User: Which surface of TATA-box-binding protein does this 63-residue minibinder cover?

Target: METSNITTHPTTVEQAKAFTAPGSLSFPGGAQEFAPLAPNGQVNNQQVANGNGVTPATPAATPGALVGGSGLTPTLQNIVATVNLDCRLDLKTIALHARNAEYNPKRFAAVIMRIREPKTTALIFASGKMVVTGAKSEDDSKLASRKYARIIQKLGFNAKFTDFKIQNIVGSCDIKFPIRLEGLASRHHNFSSYEPELFPGLIYRMIKPKIVLLIFVSGKIVLTGAKVREEIYQAFEMIYPVLQDFRKV

Starting binder: DEEEEEAEEIIRFELRKLRNSESETDKDIGFFFKYFIRLFKDRMSSKELVFEMLALIEVLKKL

Backbone model:
């Protein structure tokens, strides 16, 4: 009986034990000294080298923009952050007096609060710890977190805004072509978990940057586990040539 | 500790919401997170798993 890796009623689930091996050279394109792709010279090189424009103009290098060799930039989709309000909270009081707050201690030990701008959700604990989700940029995540702290202050608590930390950034990209997931999983078996009868996507555990990718047959890619947005961009640029190698005809 | 207990409570709450939803997409996402947690429980703390779950739920609904 497979115990720790299977929690559902699987038919042919393969657990991705391939991520059990720690390694700094898990992916050759991950060498840190190779970040010159970030200066965007490769994008200009493609235009110059290919002469793809019927216009012979040589474009200037993209000034500081991070458009990698793929020509695609993942979209940031969600950010999870934490804040310490640094005071104990009476959650029943918060639920009674705050608009757009839910609290059912029989089901969940936190107040669930929402604001519309930035559109986010906060989980607020009696310890004063707060988790904020739903923002699509780092600035919006911090802005929303401050607004929640202010709401708690206005209710009479001695809440402070401390230890704000971005804990996870999720991005996505649609590469617009389908992918042979079984082939990818076979060649990259040490990094891949693919069991389509349980989950239609391939779970790819990139070691450097440390990013988990969800790769779908459709060409939709989800990237998660980043602490800074650059990890999303870097992971996408590293996976893109692999995806091209397995383009489904 | 208190942070780990809070994290585990978040995981249970979110999985229960997905399991009890009338949406087949939400049930499929719940299945995914049970699988994801089993894959990563020896590699991620409960806090890290919470942060992955909270970050992914709404993104996966859009797929």
């Amino acid at each position: 009986m497979e115990t720790s890796n299977i929690t559902t009623h699987p038919t042919t689930v393969e657990q991705a034990k391939a991520f059990t091996a720690p390694g700094s050279l898990s992916f050759p394109g991950g060498a840190q000294e190779f970040a010159p792709l970030a200066p965007n010279g490769q994008v200009n090189n493609q235009q110059v080298a290919n002469g793809n424009g019927v216009t012979p103009a040589t474009p200037a290098a993209t000034p500081g923009a991070l458009v990698g060799g793929s020509g695609l930039t993942p979209t940031l989709q969600n950010i999870v952050a934490t804040v310490n309000l640094d005071c104990r909270l009476d959650l029943k009081t918060i639920a009674l007096h705050a608009r757009n707050a839910e609290y059912n201690p029989k089901r969940f030990a936190a107040v669930i609060m929402r604001i519309r701008e930035p559109k986010t959700t906060a989980l607020i604990f009696a310890s004063g710890k707060m988790v904020v989700t739903g923002a699509k940029s780092e600035d919006d995540s911090k802005l929303a977190s401050r607004k929640y702290a202010r709401i708690i202050q206005k209710l009479g608590f001695n809440a402070k805004f401390t230890d704000f930390k971005i804990q996870n950034i999720v991005g996505s990209c649609d590469i617009k072509f389908p992918i042979r997931l079984e082939g990818l999983a076979s060649r990259h078996h040490n990094f891949s978990s693919y069991e389509p009868e349980l989950f239609p996507g391939l779970i790819y555990r990139m070691i450097k940057p440390k990013i988990v990718l969800l790769i779908f047959v459709s060409g939709k890619i989800v990237l998660t586990g980043a602490k800074v947005r650059e990890e999303i961009y870097q992971a996408f640029e590293m996976i893109y040539p692999v995806l091209q190698d397995f383009r489904k005809v | 500790d208190e942070e780990e207990e809070e994290a585990e409570e978040i995981i249970r709450f979110e999985l229960r919401k997905l399991r009890n939803s009338e949406s087949e997409t939400d049930k499929d996402i719940g299945f995914f997170f049970k699988y994801f947690i089993r894959l990563f429980k020896d590699r991620m703390s409960s806090k890290e798993l919470v942060f992955e779950m909270l970050a992914l739920i709404e993104v996966l609904k859009k797929l």

Advisor: Its three helices cover the target's concave β-sheet and neighboring loops, a largely hydrophobic surface with a polar center and basic edges. Every structure and binding change discussed here is a computational prediction rather than an observation. Each trial mutates the best binder so far, called the baseline, and only an improvement replaces it.

User: In the first trial, do K34T and F51D disrupt the binder's association with the target?

Advisor: Yes, association is predicted to be severely disrupted. Binder Phe51 rests against target Val80, Thr82 and Gln167, whereas Asp51 meets target Gln77 and Asn78 in a different pose. A small charged group probably suits the original patch poorly. Binder position 34 has no lasting contact either way, though its mutation could contribute.

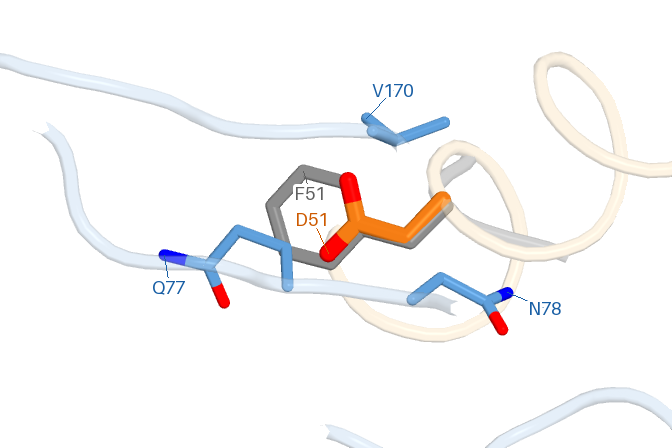
F51D near target Gln77, Asn78 and Val170, with the old binder overlaid on the new pose, the old side chain gray, the new one orange and target residues blue. These views use one predicted model apiece and draw its polar contacts as dashes; the text goes by what most predictions agree on, which may be fewer bonds.

User: Do A55G and K61R weaken binding?

Advisor: No, they are predicted to strengthen it, and both join the baseline. In helix 3, Gly55 keeps alanine's backbone hydrogen bond to target Asn78 but stops touching target Asn168. Binder Glu52 and Leu56 also lose contacts, and position 61 engages nothing consistently, so the contacts leave the gain unexplained.

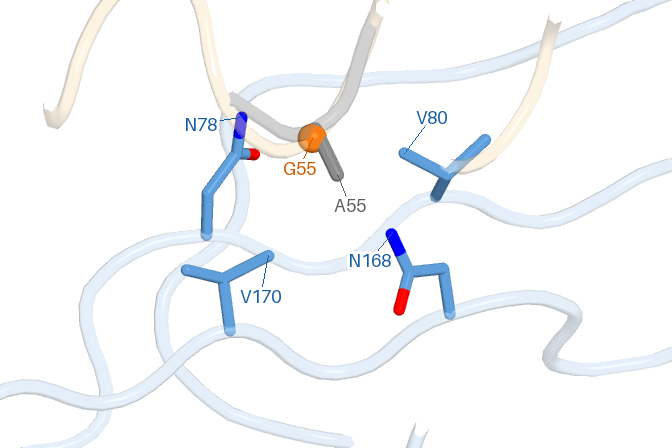
A55G beside target Asn78, Val80, Asn168 and Val170.

User: Do Y35W and E52Q give better affinity than the baseline has?

Advisor: No, far poorer predicted affinity. The binder sits differently: position 35 in helix 2 leaves target Glu195, Leu198, Phe199 and Ile203 for the region around target Phe108. Binder position 52 switches its hydrogen bond from target Thr224 to Thr133. Neither mutation can be blamed alone.

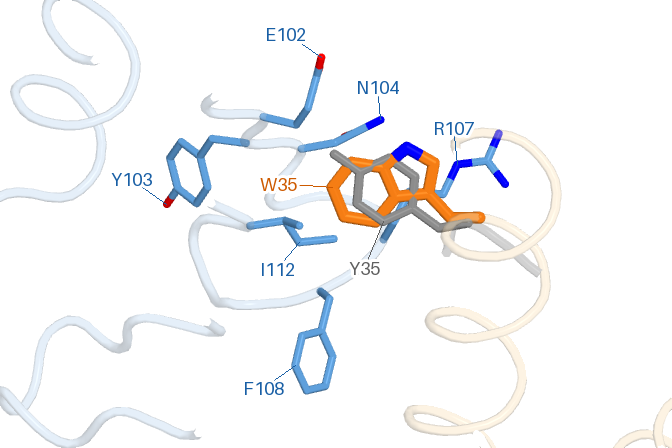
Y35W near target Tyr103, Arg107 and Phe108, with the old binder overlaid on the new pose.

User: Could Y35W paired with R38E weaken the interaction?

Advisor: Yes, it is expected to weaken greatly. Binder Trp35 again lands near target Phe108 in another pose. Binder Arg38 forms a salt bridge with target Glu195, while Glu38 pairs with target Arg107, so the charge reversal may encourage the relocation.

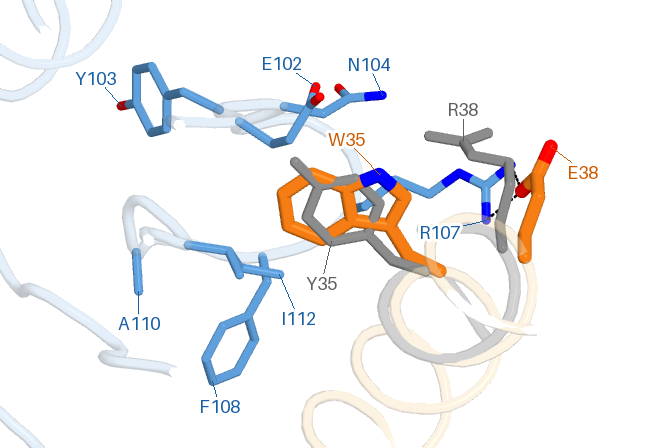
Y35W and R38E near target Tyr103, Arg107 and Phe108, with the old binder overlaid on the new pose.

User: Is the variant with K17E and F51Y a poorer binder than the baseline?

Advisor: No, it is modelled as a better binder, and both mutations carry forward. The pose shifts, and Glu17 in helix 1 forms a salt bridge with target Arg107, where lysine has no stable partner. Binder Tyr51 preserves phenylalanine's packing and its backbone hydrogen bond to target Asn168. The new charge pair plausibly helps, but is not tested alone.

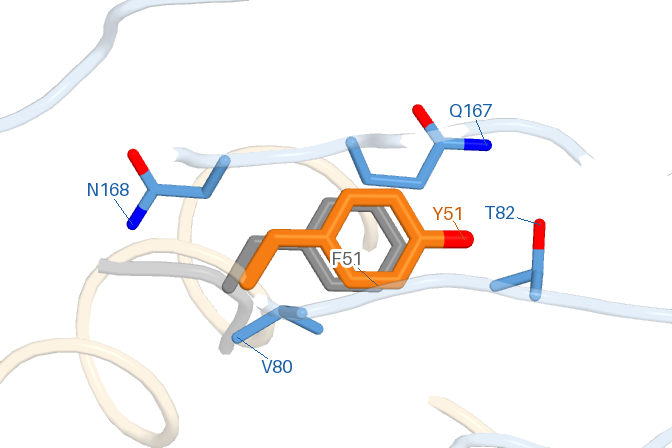
F51Y beside target Val80, Thr82, Gln167 and Asn168.

User: Do E3S, F13Y and V50A disrupt association?

Advisor: No, the prediction is that they promote it, so all three enter the baseline. Binder Ser3 gives up glutamate's salt bridge to target Lys129, binder Tyr13 keeps a ring against target Phe108 and Ile112, and binder position 50 remains unengaged. The gain may come from a shifted pose, which brings binder Phe32 against target Ile203 and binder Tyr51 against target Val131.

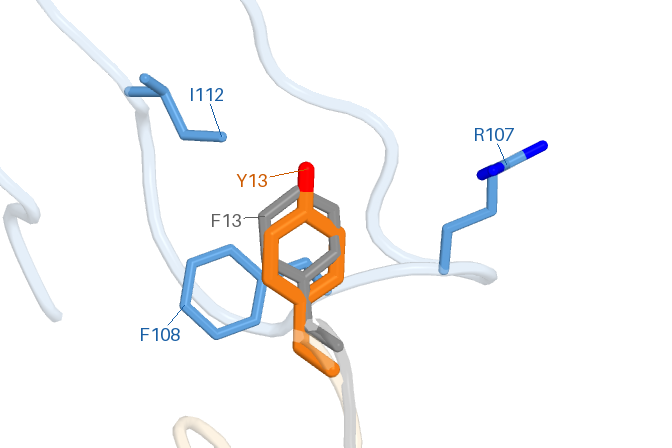
F13Y beside target Arg107, Phe108 and Ile112.

User: Do L56V and L60I improve affinity over the baseline?

Advisor: No, computed affinity is much poorer. In helix 3, Val56 retains target Thr224 and adds Val170, while Ile60 presses on target Leu214, which leucine only grazes. However, the binder shifts and its Phe32 loses target Ile203. Both new side chains branch near the backbone, which may suit the helix less well than leucine.

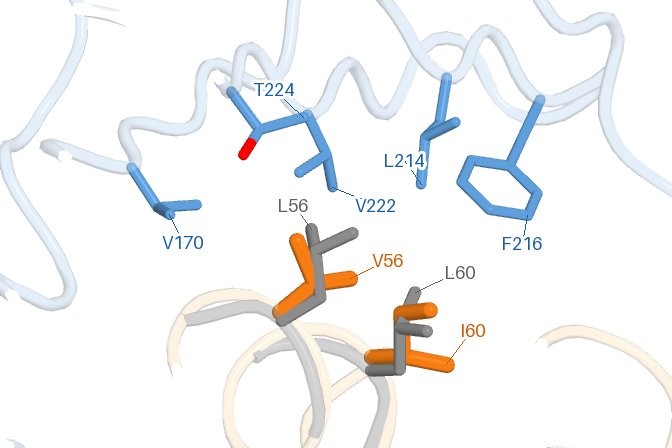
L56V and L60I near target Val170, Leu214, Phe216 and Thr224.

User: Could F40G and Y51I weaken the interaction?

Advisor: Yes, a large weakening is predicted. Glycine at binder position 40 removes the ring lying against target Ile203, Arg205 and Val212. Binder Ile51 still reaches target Val80 and Gln167 but loses Thr82 and Val131. Losing aromatic surface at either site could be costly.

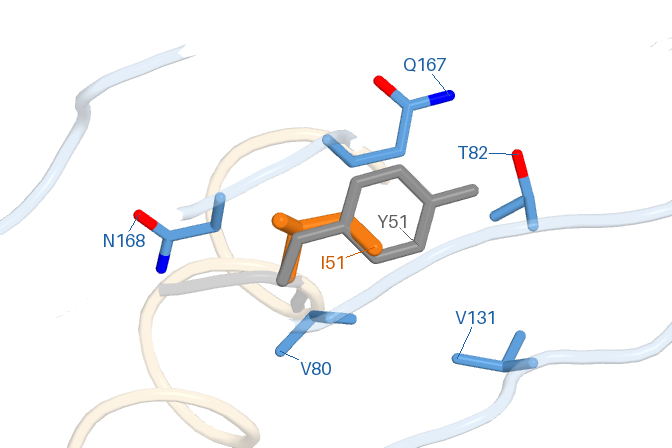
Y51I beside target Val80, Thr82, Val131 and Gln167.

User: Do R43Q and L56A make a poorer binder?

Advisor: Yes, a far poorer one in the predictions. The binder's loop residue Arg43 sits near the like charge of target Arg205, while Gln43 hydrogen-bonds to target Arg114 and Lys119 in a different pose. Binder Ala56 loses leucine's contact with target Thr224 and only skims Val80 and Thr133. Lost packing may outweigh any relief from repulsion.

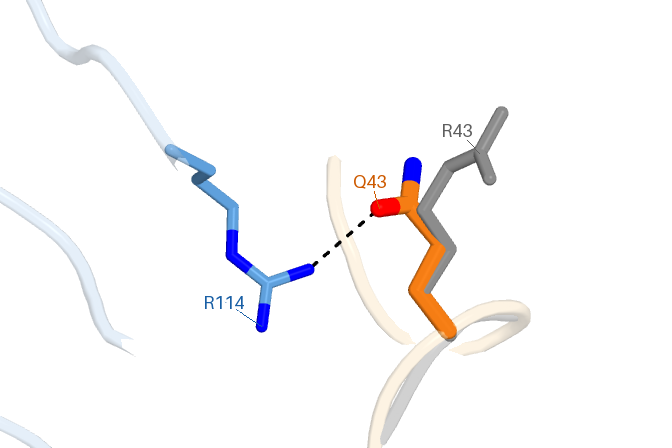
R43Q near target Arg114, with the old binder overlaid on the new pose.

User: Do F31I and L39Q disrupt association?

Advisor: No, predicted association is essentially unaffected, and the baseline stays. In helix 2, Gln39 replaces leucine's packing against target Ser193 with a hydrogen bond, perhaps an even trade. Binder position 31 goes from no persistent contact to brushing target Leu198.

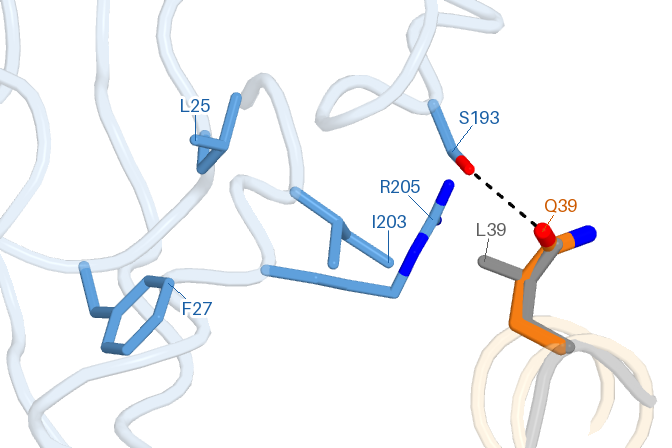
L39Q near target Ser193, Ile203 and Arg205.

User: Do E2D and R38Y weaken binding?

Advisor: No, modelled binding looks unaffected, so neither is kept. Although shorter, binder Asp2 preserves the salt bridge to target Arg88 and the contact with Ser127. Binder Arg38 has no regular partner in this baseline, and Tyr38 reaches target Ala16 without evident benefit.

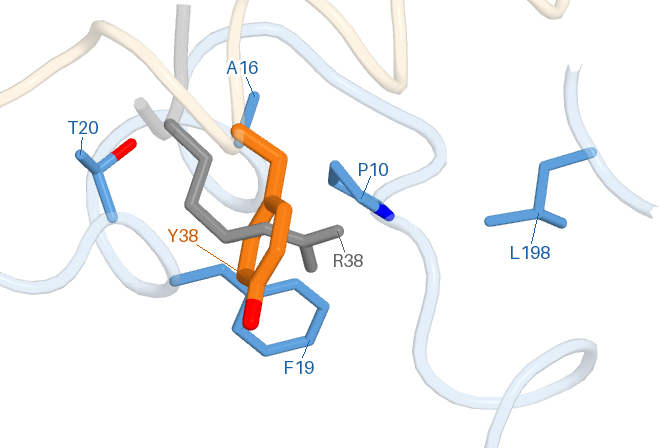
R38Y near target Ala16, Phe19 and Leu198.

User: Do F32Y and E48W give better affinity than the baseline has?

Advisor: No, predicted affinity is about equal, leaving the baseline unchanged. Binder Tyr32 stays on target Phe199 but exchanges Ile203 and Leu214 for Leu198 and Pro200. Binder Trp48 lies against target Val212, whereas glutamate just grazes target Lys210. Gains and losses may cancel.

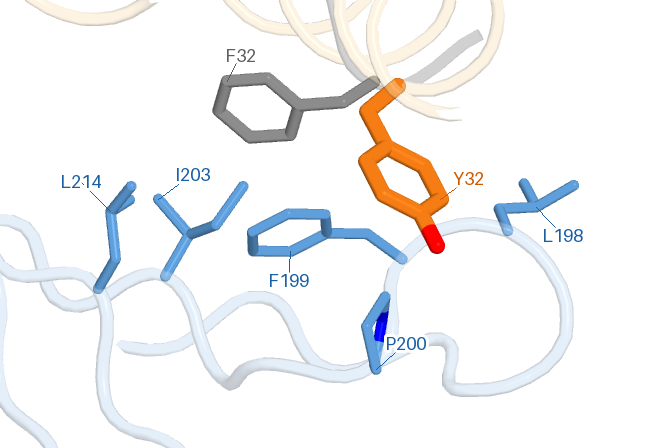
F32Y beside target Leu198, Phe199, Pro200, Ile203 and Leu214.

User: Could F32R and Y51V weaken the interaction?

Advisor: Yes, the computed interaction is much weaker. Binder Arg32 touches target Phe199 and Pro200 but loses Ile203 and Leu214, while binder Val51 loses target Thr82 and Val131. A charge on a hydrophobic patch and a missing ring at position 51 are both plausible causes. A restored salt bridge from binder Arg38 to target Glu195 does not compensate.

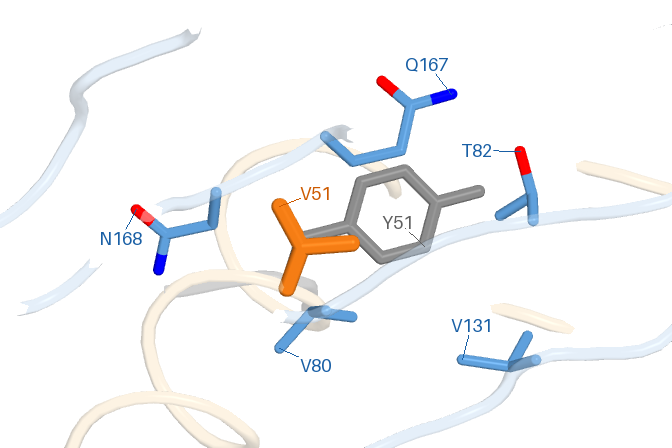
Y51V beside target Val80, Thr82, Val131 and Gln167.

User: Is the variant with E2I and Y35W a poorer binder?

Advisor: No, it is predicted to be equivalent, and the baseline holds. Binder Ile2 trades the salt bridge with target Arg88 for contact with target Val131, which binder Tyr51 loses. This time binder Trp35 stays on tyrosine's patch and adds target Ser193. Tryptophan can therefore fit, suggesting that its earlier relocations depend on the accompanying mutations or the older baseline.

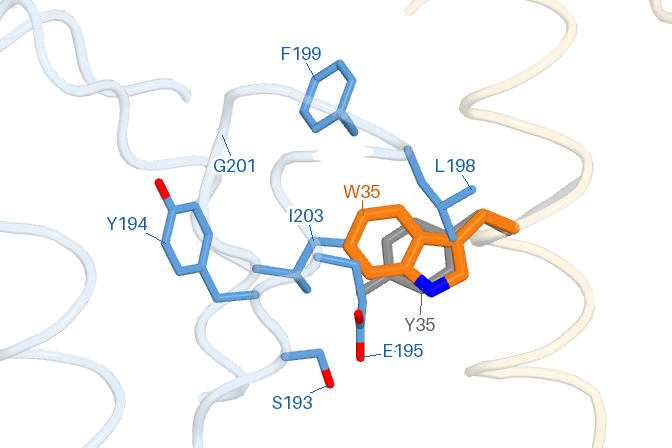
Y35W beside target Ser193, Glu195, Leu198, Phe199 and Ile203.

User: Do E9L and L54F disrupt association?

Advisor: Yes, strong disruption is expected. Binder Leu9 cannot make glutamate's hydrogen bond to the backbone of target Ala109, and scarcely reaches that residue or Phe108. Binder Phe54 keeps target Leu123 and Thr133 and adds Val131, but loses its backbone hydrogen bond to target Asn78. These polar anchors may matter more than extra hydrophobic bulk.

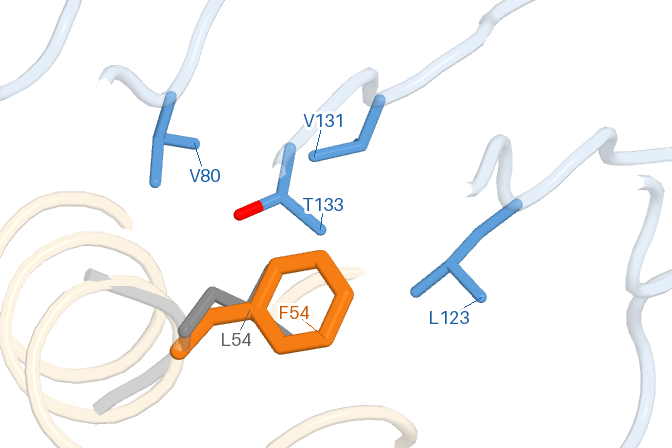
L54F beside target Val80, Leu123, Val131 and Thr133.

User: Do Y13F, L39Y and F40W weaken binding?

Advisor: Yes, predicted binding is weaker. Binder Phe13 keeps target Phe108 and Ile112, but binder Tyr39 loses target Ser193, and binder Trp40 retains target Arg205 without Ile203 or Val212. The larger neighbors in helix 2 may fit poorly, although reverting position 13 could also count.

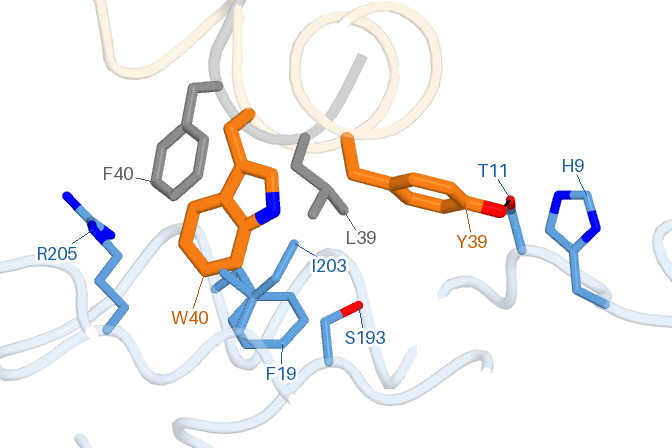
L39Y and F40W near target Ser193, Ile203 and Arg205, with the old binder overlaid on the new pose.

User: Which design is best overall?

Advisor: The one carrying E3S, F13Y, K17E, V50A, F51Y, A55G and K61R. It is predicted to bind far better than the starting design, with a confidently modelled interface.

Final binder: DESEEEAEEIIRYELRELRNSESETDKDIGFFFKYFIRLFKDRMSSKELAYEMLGLIEVLRKL

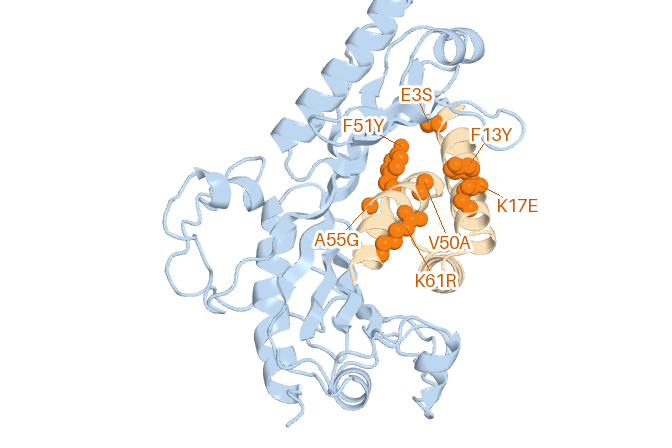
The whole final complex, with the target pale blue, the binder pale orange and side chains that differ from the start as orange spheres.

User: What does this target want from a binder?

Advisor: The predictions favor well-fitted hydrophobic side chains across the sheet, supported by polar anchors. Because the mutations come in groups, preferences at single positions are inferences.

In helix 1, they favor Ile10 and an aromatic residue at position 13 against target Phe108. Glutamates at binder positions 9 and 17 reach the backbone of target Ala109 and the charge of target Arg107, respectively.

In helix 2, they favor aromatic residues at 32 and 35 around target Phe199, and phenylalanine at 40 across target Ile203, Arg205 and Val212. Binder position 39 accepts leucine or glutamine.

In helix 3, they favor a ring at 51 over target Val80, Thr82 and Gln167, with leucines at 54 and 56 flanking a tiny residue at 55. The binder backbone at 54 and 55 hydrogen-bonds to target Asn78.

For the binder, the predictions argue against aspartate or aliphatic residues at 51, arginine at 32, glycine or tryptophan at 40, and smaller side chains at 56. They also disfavor trading the hydrogen bonds at 9 and 54 for hydrophobic bulk.